How substitutions shape a nanobody against a DUF3224 protein

Our target is a bacterial DUF3224 domain-containing protein. The site we are looking at is made mostly of strands, which offer backbone hydrogen bonds, hydrophobic patches and a scattering of charges. Every structure and binding effect here is computed, and nothing has been measured.

Here is the target sequence: MQRIIGEFTVELTPQQDEKAMGRMLLSKAYSGDLSGNSFGQMLSVRTDEPGSAGYVAMETVTGSLAGKNGTFSLQHSGIMSRGEQQLTIVVVPDSATGELTGLYGNMQIQNVDGKHFYDFEYAFAK

And here is the starting nanobody: EVQLVESGGGVVQPGGSLRLSCAASGFTFSSNDMYWYRQAAGIERELIASIINDGSTAYVKSVKGRFTISRDNSENTMYLQMNSLRAEDTGLYYCATPKNSQSPSGQEFHWGQGTLVTVSS

Co-folded model of the target and the binder:
């Protein structure tokens, strides 16, 4: 597995679906050794318990990873339980195209002073 | 409860070296990922290096080959060896570890107070 770190920007655009469930359009711009744009959607549920909520998201990235061009998809699963959070972001199996064919891995994301950073661990299946 | 204390900053000439340390307490150090950020005057903090709990490292392009992040889990300490320092490396250096909190926009961190590195001729 190789690891890269870099920055991204994100825009979430709320949609008017239901009051009890949030849906947002997701748009990201990645920079660094992973560079490109992604589009996707996020679904979320808030609860009456402060600090308890859940979200899922799917996004497809078009761009370059360490000099290799193509597309791939990421799946987010996030749970917050009374302020304690767990988030997984993984490459959707066999979603990659072009020079990225065989890509698999996982991503961590950070929010620092309103800036967003990624830490992406990846490899290519044979 | 969580405390991170950086040390080792100072004034150095271009091409010089410094070794920063981050002493950690109040959490299980060996289970946590650790990060170095830096902040130059008038700009936001930037990520420069990370080391995850299994010892795997990553660096941004501007420091790769010059900086080495490491950790000693028996001493609850992270290090940053900085070689071939340049004027643009001047800034306040922070160690950080993720909180148990996260949003779709990313993890939040516990931060140290920072240690100042000045690279000047």
């Amino acid at each position: 597995m190789q690891r890269i770190i870099g920055e991204f920007t994100v825009e979430l655009t709320p949609q008017q679906d239901e009051k009890a469930m949030g849906r947002m359009l997701l748009s990201k711009a990645y920079s660094g050794d992973l560079s490109g744009n992604s589009f996707g959607q996020m679904l979320s549920v808030r609860t009456d318990e402060p600090g308890s909520a859940g979200y899922v998201a799917m996004e497809t990235v078009t761009g370059s990873l360490a000099g290799k061009n193509g597309t791939f998809s990421l799946q987010h699963s996030g749970i917050m339980s009374r302020g304690e959070q767990q988030l997984t972001i993984v490459v959707v199996p066999d979603s990659a195209t072009g020079e990225l064919t065989g890509l698999y891995g996982n991503m961590q994301i950070q929010n620092v002073d309103g800036k967003h950073f990624y830490d992406f661990e990846y490899a290519f299946a044979k | 409860e969580v405390q991170l204390v950086e040390s080792g900053g100072g004034v150095v000439q271009p091409g010089g070296s410094l070794r920063l340390s981050c002493a950690a307490s109040g959490f299980t150090f060996s289970s946590n990922d650790m990060y170095w950020y830096r902040q130059a005057a008038g700009i936001e903090r930037e990520l420069i290096a990370s080391i995850i709990n299994d010892g795997s490292t990553a660096y941004v392009k501007s420091v790769k080959g010059r900086f080495t992040i490491s950790r000693d889990n028996s001493e609850n300490t992270m290090y940053l060896q900085m070689n071939s320092l340049r004027a643009e490396d001047t800034g306040l250096y922070y160690c950080a570890t993720p909180k148990n909190s996260q949003s779709p926009s990313g993890q939040e961190f516990h931060w140290g107070q920072g240690t100042l590195v000045t690279v000047s001729s």

Numbering runs sequentially along each chain, without an antibody scheme. In the starting model, the binder's CDR2 sits by target R3 and I5, its framework covers target V112 and F117, and its CDR3 reaches target Q85 and the strand around N111. Each design is made from the best design so far and compared with it, and its substitutions carry forward only if it scores higher.

We begin with A58L+S101H. Binder A58, in CDR2, rests against target R3 and I5, while S101, in CDR3, grazes target G83 and Q85. This design scores below the start. It has no reliable pose, so we cannot trace the loss to either substitution.

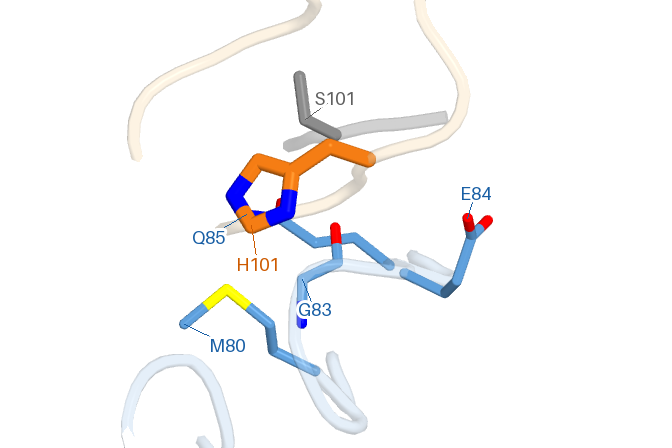
S101H is overlaid on the earlier pose near target G83, E84 and Q85, with the old side chain gray, the new one orange and target residues blue. Each close-up shows one of several predicted models, with close polar atoms joined by dashes; only those that persist from model to model count as bonds in the text.

Now take N100Y+S101T, both in CDR3. Like its neighbor S101, binder N100 only brushes the target, around G83, E84 and Q85. Predicted binding is weaker. The model cannot place the binder with confidence, which leaves the cause open.

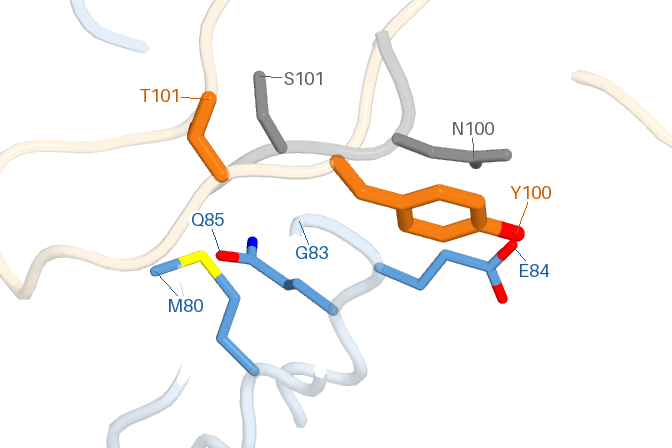
N100Y+S101T is shown beside target M80, G83, E84 and Q85.

What about N100Y alone, replacing that same lightly touching asparagine? Predicted affinity falls relative to the start, again without a trustworthy pose. So the tyrosine is unfavorable by itself, perhaps because a bulky ring disturbs this part of the loop.

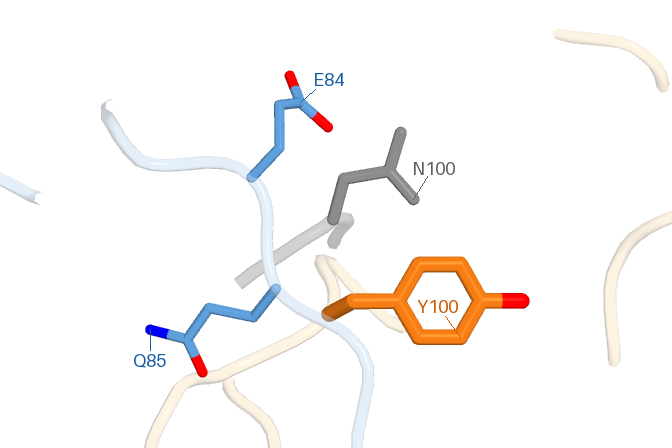
N100Y is laid onto the earlier pose next to target E84 and Q85.

Further along CDR3 we have Q107N. Binder Q107 pairs its backbone with those of target I109 and N111 and lies against target Q110. Computed binding goes down, and the pose is uncertain. Asparagine keeps the amide but is a carbon shorter, so it may support that strand-like pairing less well.

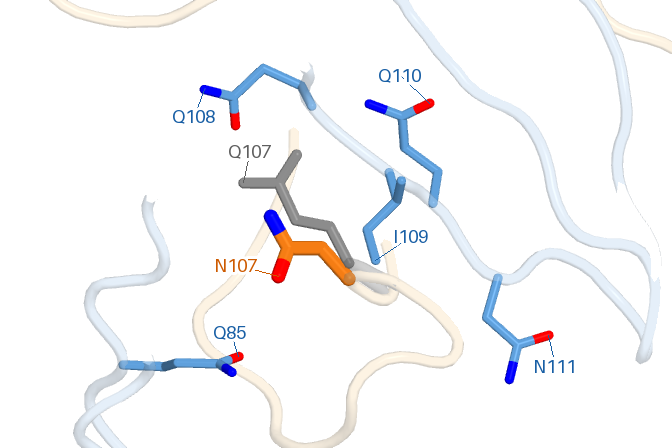
Q107N appears alongside target Q108, I109, Q110 and N111.

Y35H+S105H puts histidine into CDR1 and CDR3. Binder Y35 leans on target Q110 and hydrogen bonds to it, while S105 bonds to target N111 and, through its backbone, H116. Predicted binding is reduced. Either set of hydrogen bonds could be disrupted, but we have no dependable pose to check.

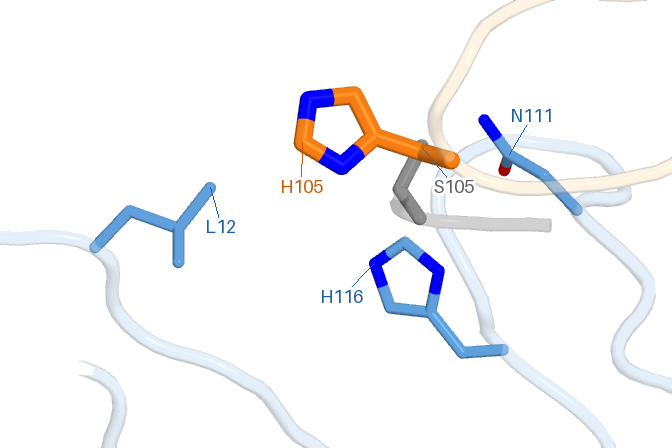
S105H is drawn with target L12, N111 and H116.

In CDR2, S50D replaces a serine that hydrogen bonds to both target R3 and D119. The result scores below the start, with no clear placement on the target. A plausible reading is that a neutral hydroxyl can sit between opposite charges, whereas an acid that attracts R3 also repels D119.

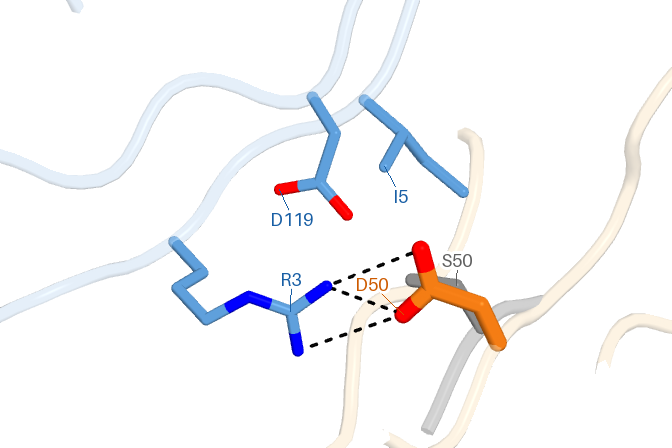
S50D is seen among target R3, I5 and D119.

Over in CDR1, D33R reverses the charge of a residue with no steady target contact. Predicted affinity rises sharply. The new arginine forms a salt bridge with target D119 and packs against target Q108. Swapping an acid for a long, positive side chain near D119 apparently outweighs having the like charge of target R3 close by. We carry D33R forward.

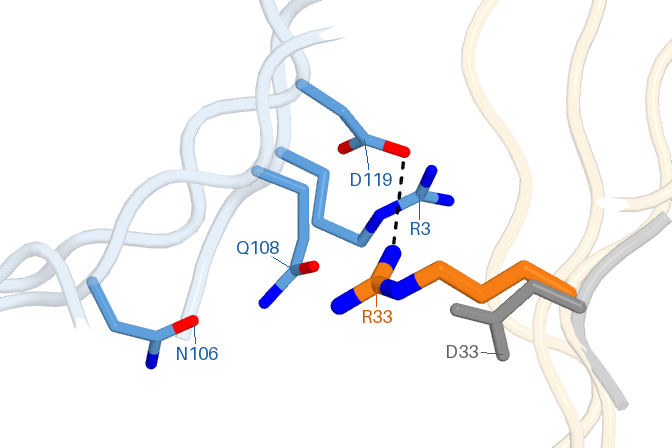
D33R is shown with target R3, N106, Q108 and D119.

On that background comes S101L, at a CDR3 serine whose backbone now hydrogen bonds to target Q85. This scores far below the best design so far. Leucine settles against target G83 and loses that bond, although binder N100 picks up hydrogen bonds to target E84 and Q85. The larger, greasy side chain may push the loop into a poorer arrangement.

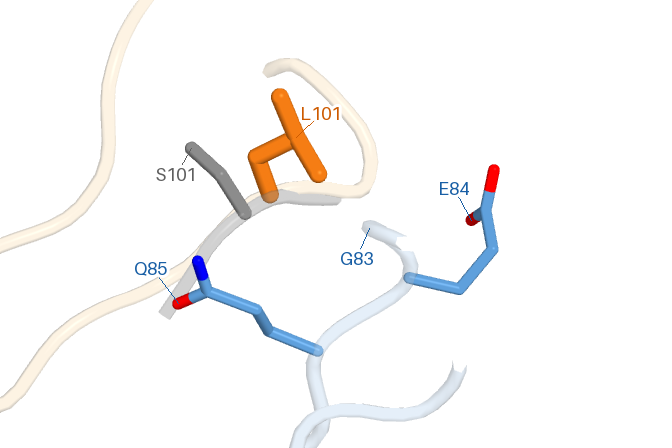
S101L sits beside target G83, E84 and Q85.

Consider I52T+Q102T. Binder I52, in CDR2, lies on target R3, and Q102, in CDR3, contacts target M80, Q85 and L87, with a backbone hydrogen bond to Q85. Computed binding goes down. T52 still touches R3, T102 touches and bonds to Q85 alone, and binder E44 gains a salt bridge with target K115. These contacts do not settle which threonine is responsible.

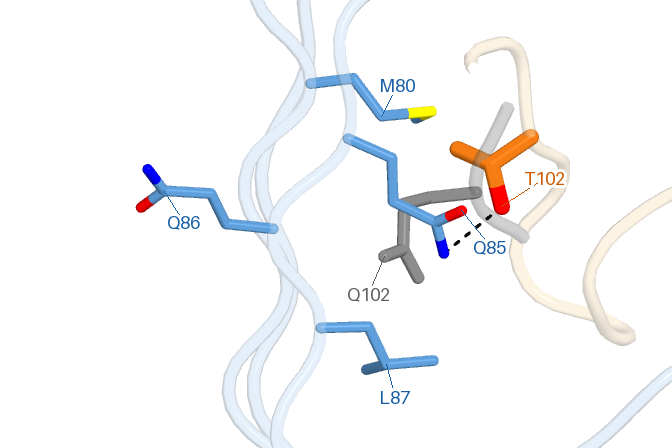
Q102T is drawn near target M80, Q85 and L87.

Q102G+P104L removes that same glutamine side chain and replaces a CDR3 proline resting on target M42. Predicted binding is stronger. G102 hardly meets the target, but L104 lies against target Y55, G78 and M80, and binder N100 pairs its backbone with that of target Q85. Glycine may let the loop resettle while leucine covers a hydrophobic patch, though we cannot separate their effects. Both join D33R in the best design so far.

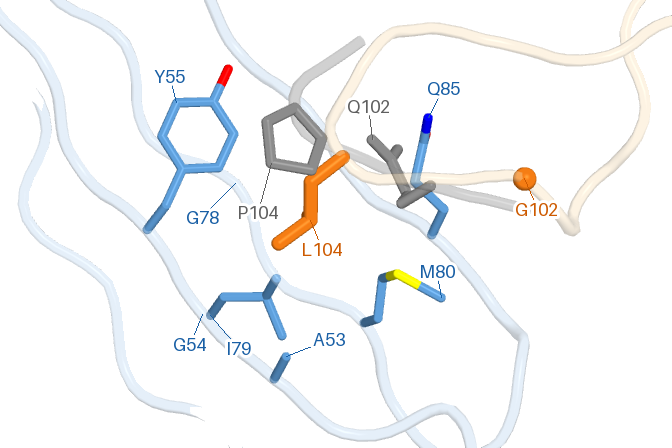
Q102G+P104L is shown by target Y55, G78, M80 and Q85, with the old binder laid onto the new pose.

We return to CDR2 with I52E+A58Y. Binder I52 touches target R3, and A58 lies along target R3, I4 and I5. Predicted affinity falls steeply. E52 makes a salt bridge with R3 but also approaches the acidic target D119, and Y58 adds a hydrogen bond to the I5 backbone. Although CDR3 gains contacts, the framework loses packing on target V112, K115 and F117, which suggests that the binder is shifted off its seat.

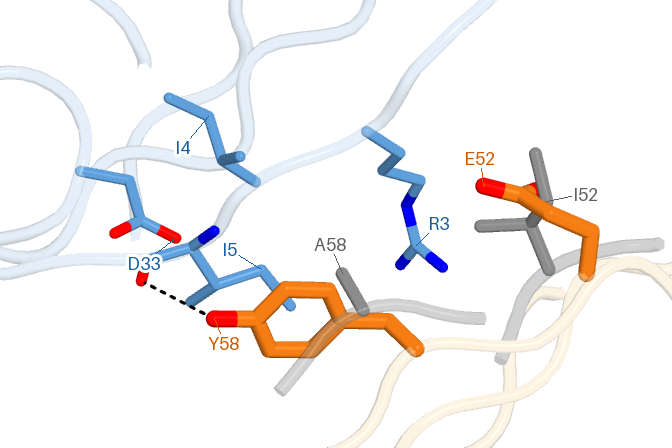
I52E+A58Y appears with target R3, I4 and I5.

R33H+A58D changes the binder arginine that pairs with target D119, along with the alanine over target R3 to I5. Predicted binding is much weaker, and no reliable pose emerges. Histidine is shorter and mostly neutral, so it probably cannot keep the salt bridge, but the aspartate may contribute too.

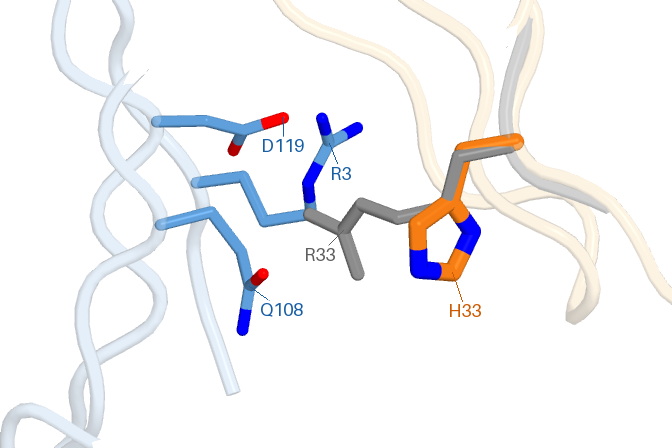
R33H is overlaid on the earlier pose near target R3, Q108 and D119.

T57Q+A58D combines the same alanine substitution with a change at its CDR2 neighbor, which just skims target R3. Computed binding goes down a long way. Q57 remains peripheral, while D58 hydrogen bonds to the backbone of target I5 but no longer packs on that residue. Pressing a charge against a partly hydrophobic strand is a likely cost, though A58D is not tested alone.

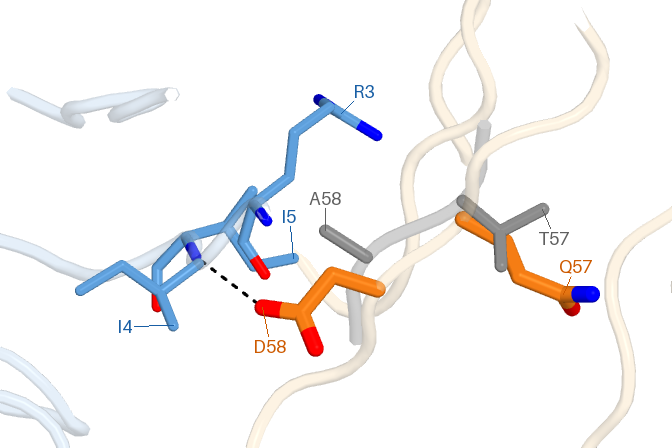
T57Q+A58D is seen along target R3, I4 and I5.

Next is S50E+F109S. Binder S50 hydrogen bonds to target R3, and F109, in CDR3, covers target Q110 and V112. Predicted binding is greatly reduced. E50 sits near the like charge of target D119, and S109 trades the ring's packing for a hydrogen bond to Q110. Binder Y35 and S56 also lose their bonds to D119 and R3, respectively. Repulsion and lost hydrophobic contact could both matter.

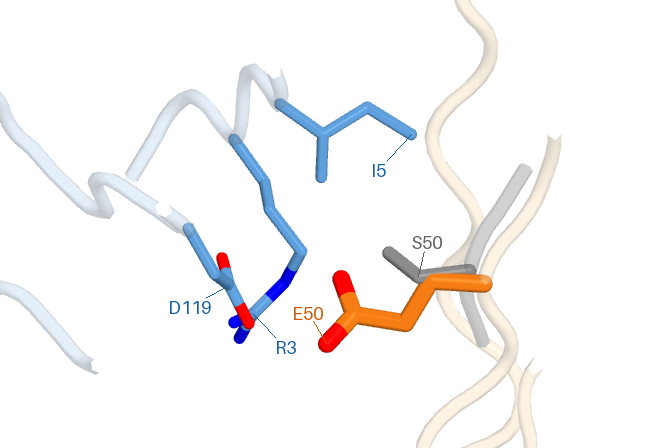
S50E is drawn among target R3, I5 and D119.

G106S adds a small side chain to a CDR3 glycine that lightly touches target Q85 and I109 through N111. It scores below the best design so far. The serine only brushes Q85, and binder N100, S105 and Q107 lose hydrogen bonds to target Q85, N111 and I109, respectively. Glycine probably permits a loop shape that keeps those neighbors aligned.

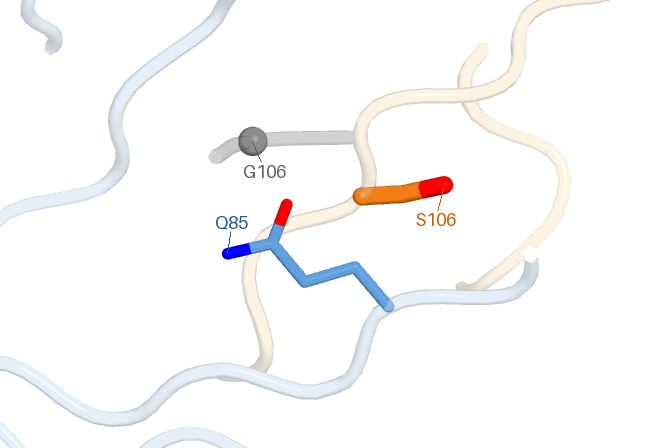
G106S is shown near target Q85, with the old binder laid onto the new pose.

In L104P+S105T, proline returns in place of the leucine on target Y55, G78 and M80, and threonine replaces the serine bonded to target N111. Predicted binding is improved. P104 rests on target M42 and Y55. T105 keeps the N111 bond, packs against target V10 and H116, and bonds to H116 through its backbone, while binder S103 and G106 gain bonds to N111. Threonine's extra methyl may fill a small space, although the gain belongs to the pair. We keep both.

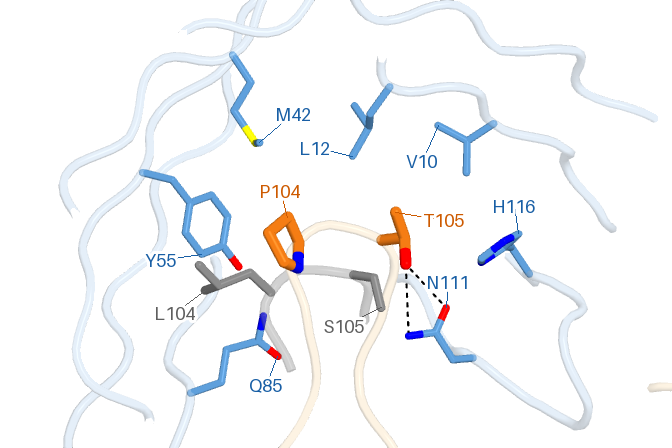
L104P+S105T appears with target V10, M42, Y55, N111 and H116.

Y35F+S103I removes hydroxyls from CDR1 and CDR3. Binder Y35 now touches and hydrogen bonds to target D119, and S103 bonds to target N111 and, by its backbone, Q85. Predicted affinity falls by a wide margin. F35 scarcely reaches D119. I103 keeps the Q85 bond but merely packs on N111, and binder T105 and G106 lose their N111 bonds too. Hydrophobic contact seems a poor replacement for these polar links, though we cannot apportion the loss.

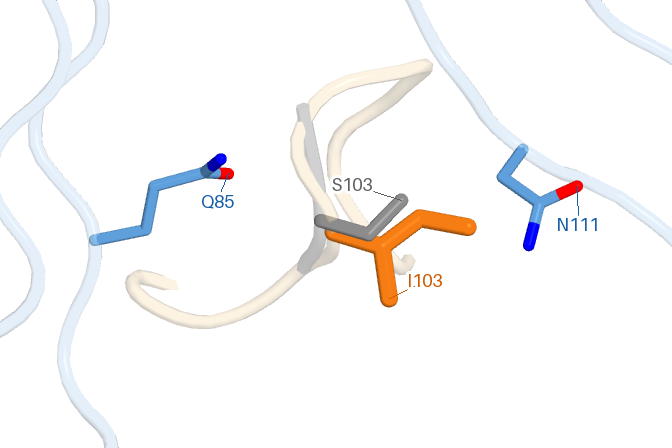
S103I is drawn beside target Q85 and N111.

P98S changes a proline near the start of CDR3 that makes no consistent target contact. Predicted binding is weaker. Serine makes none either, so direct contacts do not explain this. Binder T105 does lose its packing on target H116, hinting that the proline shapes the loop from a distance.

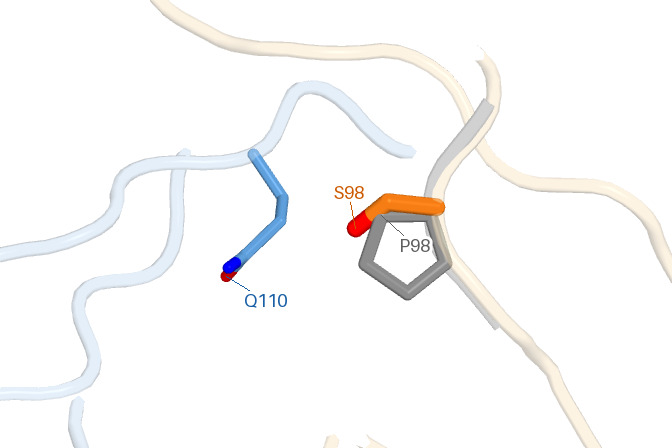
P98S is shown with target Q110.

The best design overall is therefore the one produced by L104P+S105T. With proline back at 104, it differs from the start by D33R+Q102G+S105T. It scores far above the start, and its interface is confidently predicted.

Here is its sequence: EVQLVESGGGVVQPGGSLRLSCAASGFTFSSNRMYWYRQAAGIERELIASIINDGSTAYVKSVKGRFTISRDNSENTMYLQMNSLRAEDTGLYYCATPKNSGSPTGQEFHWGQGTLVTVSS

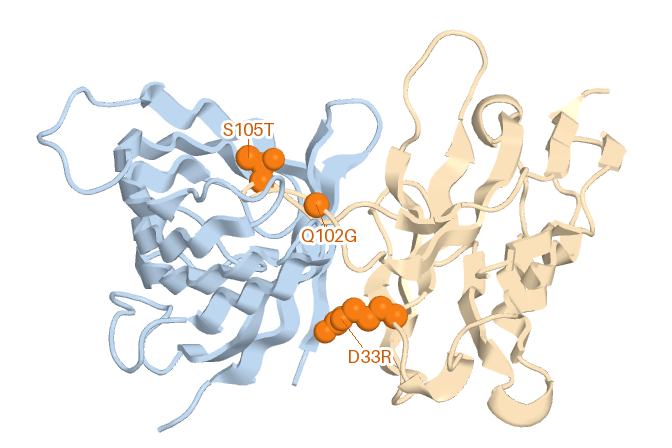
The whole complex shows the target in pale blue and the binder in pale orange, with side chains that differ from the start as orange spheres.

So what does this target want from a binder? Around target R3 and D119, the predictions favor a long, positive side chain at binder position 33, the only gain isolated to a single substitution, supported by the hydroxyls of Y35 and S50. They also favor keeping hydrophobic I52 and small A58 against the strand from target R3 to I5, though that evidence comes from paired substitutions. The modelled hydrophobic seat is binder Y37, L47, V60, F109 and W111 over target I5, V112 and F117, and of those binder residues only F109 is varied here.

In CDR3, the predictions favor a loop that can hydrogen bond to target Q85, I109 and N111. That means N100 and Q107 for backbone pairing, small polar residues at 101, 103 and 105, glycine at 102 and 106, proline at 98, and a nonpolar residue at 104 against target Y55. They argue against acids near target D119, bulk at binder 58, 100 or 101, and stripping hydroxyls from the polar network. And a new salt bridge or hydrogen bond is not enough by itself, since several designs gain one while their predicted binding gets weaker.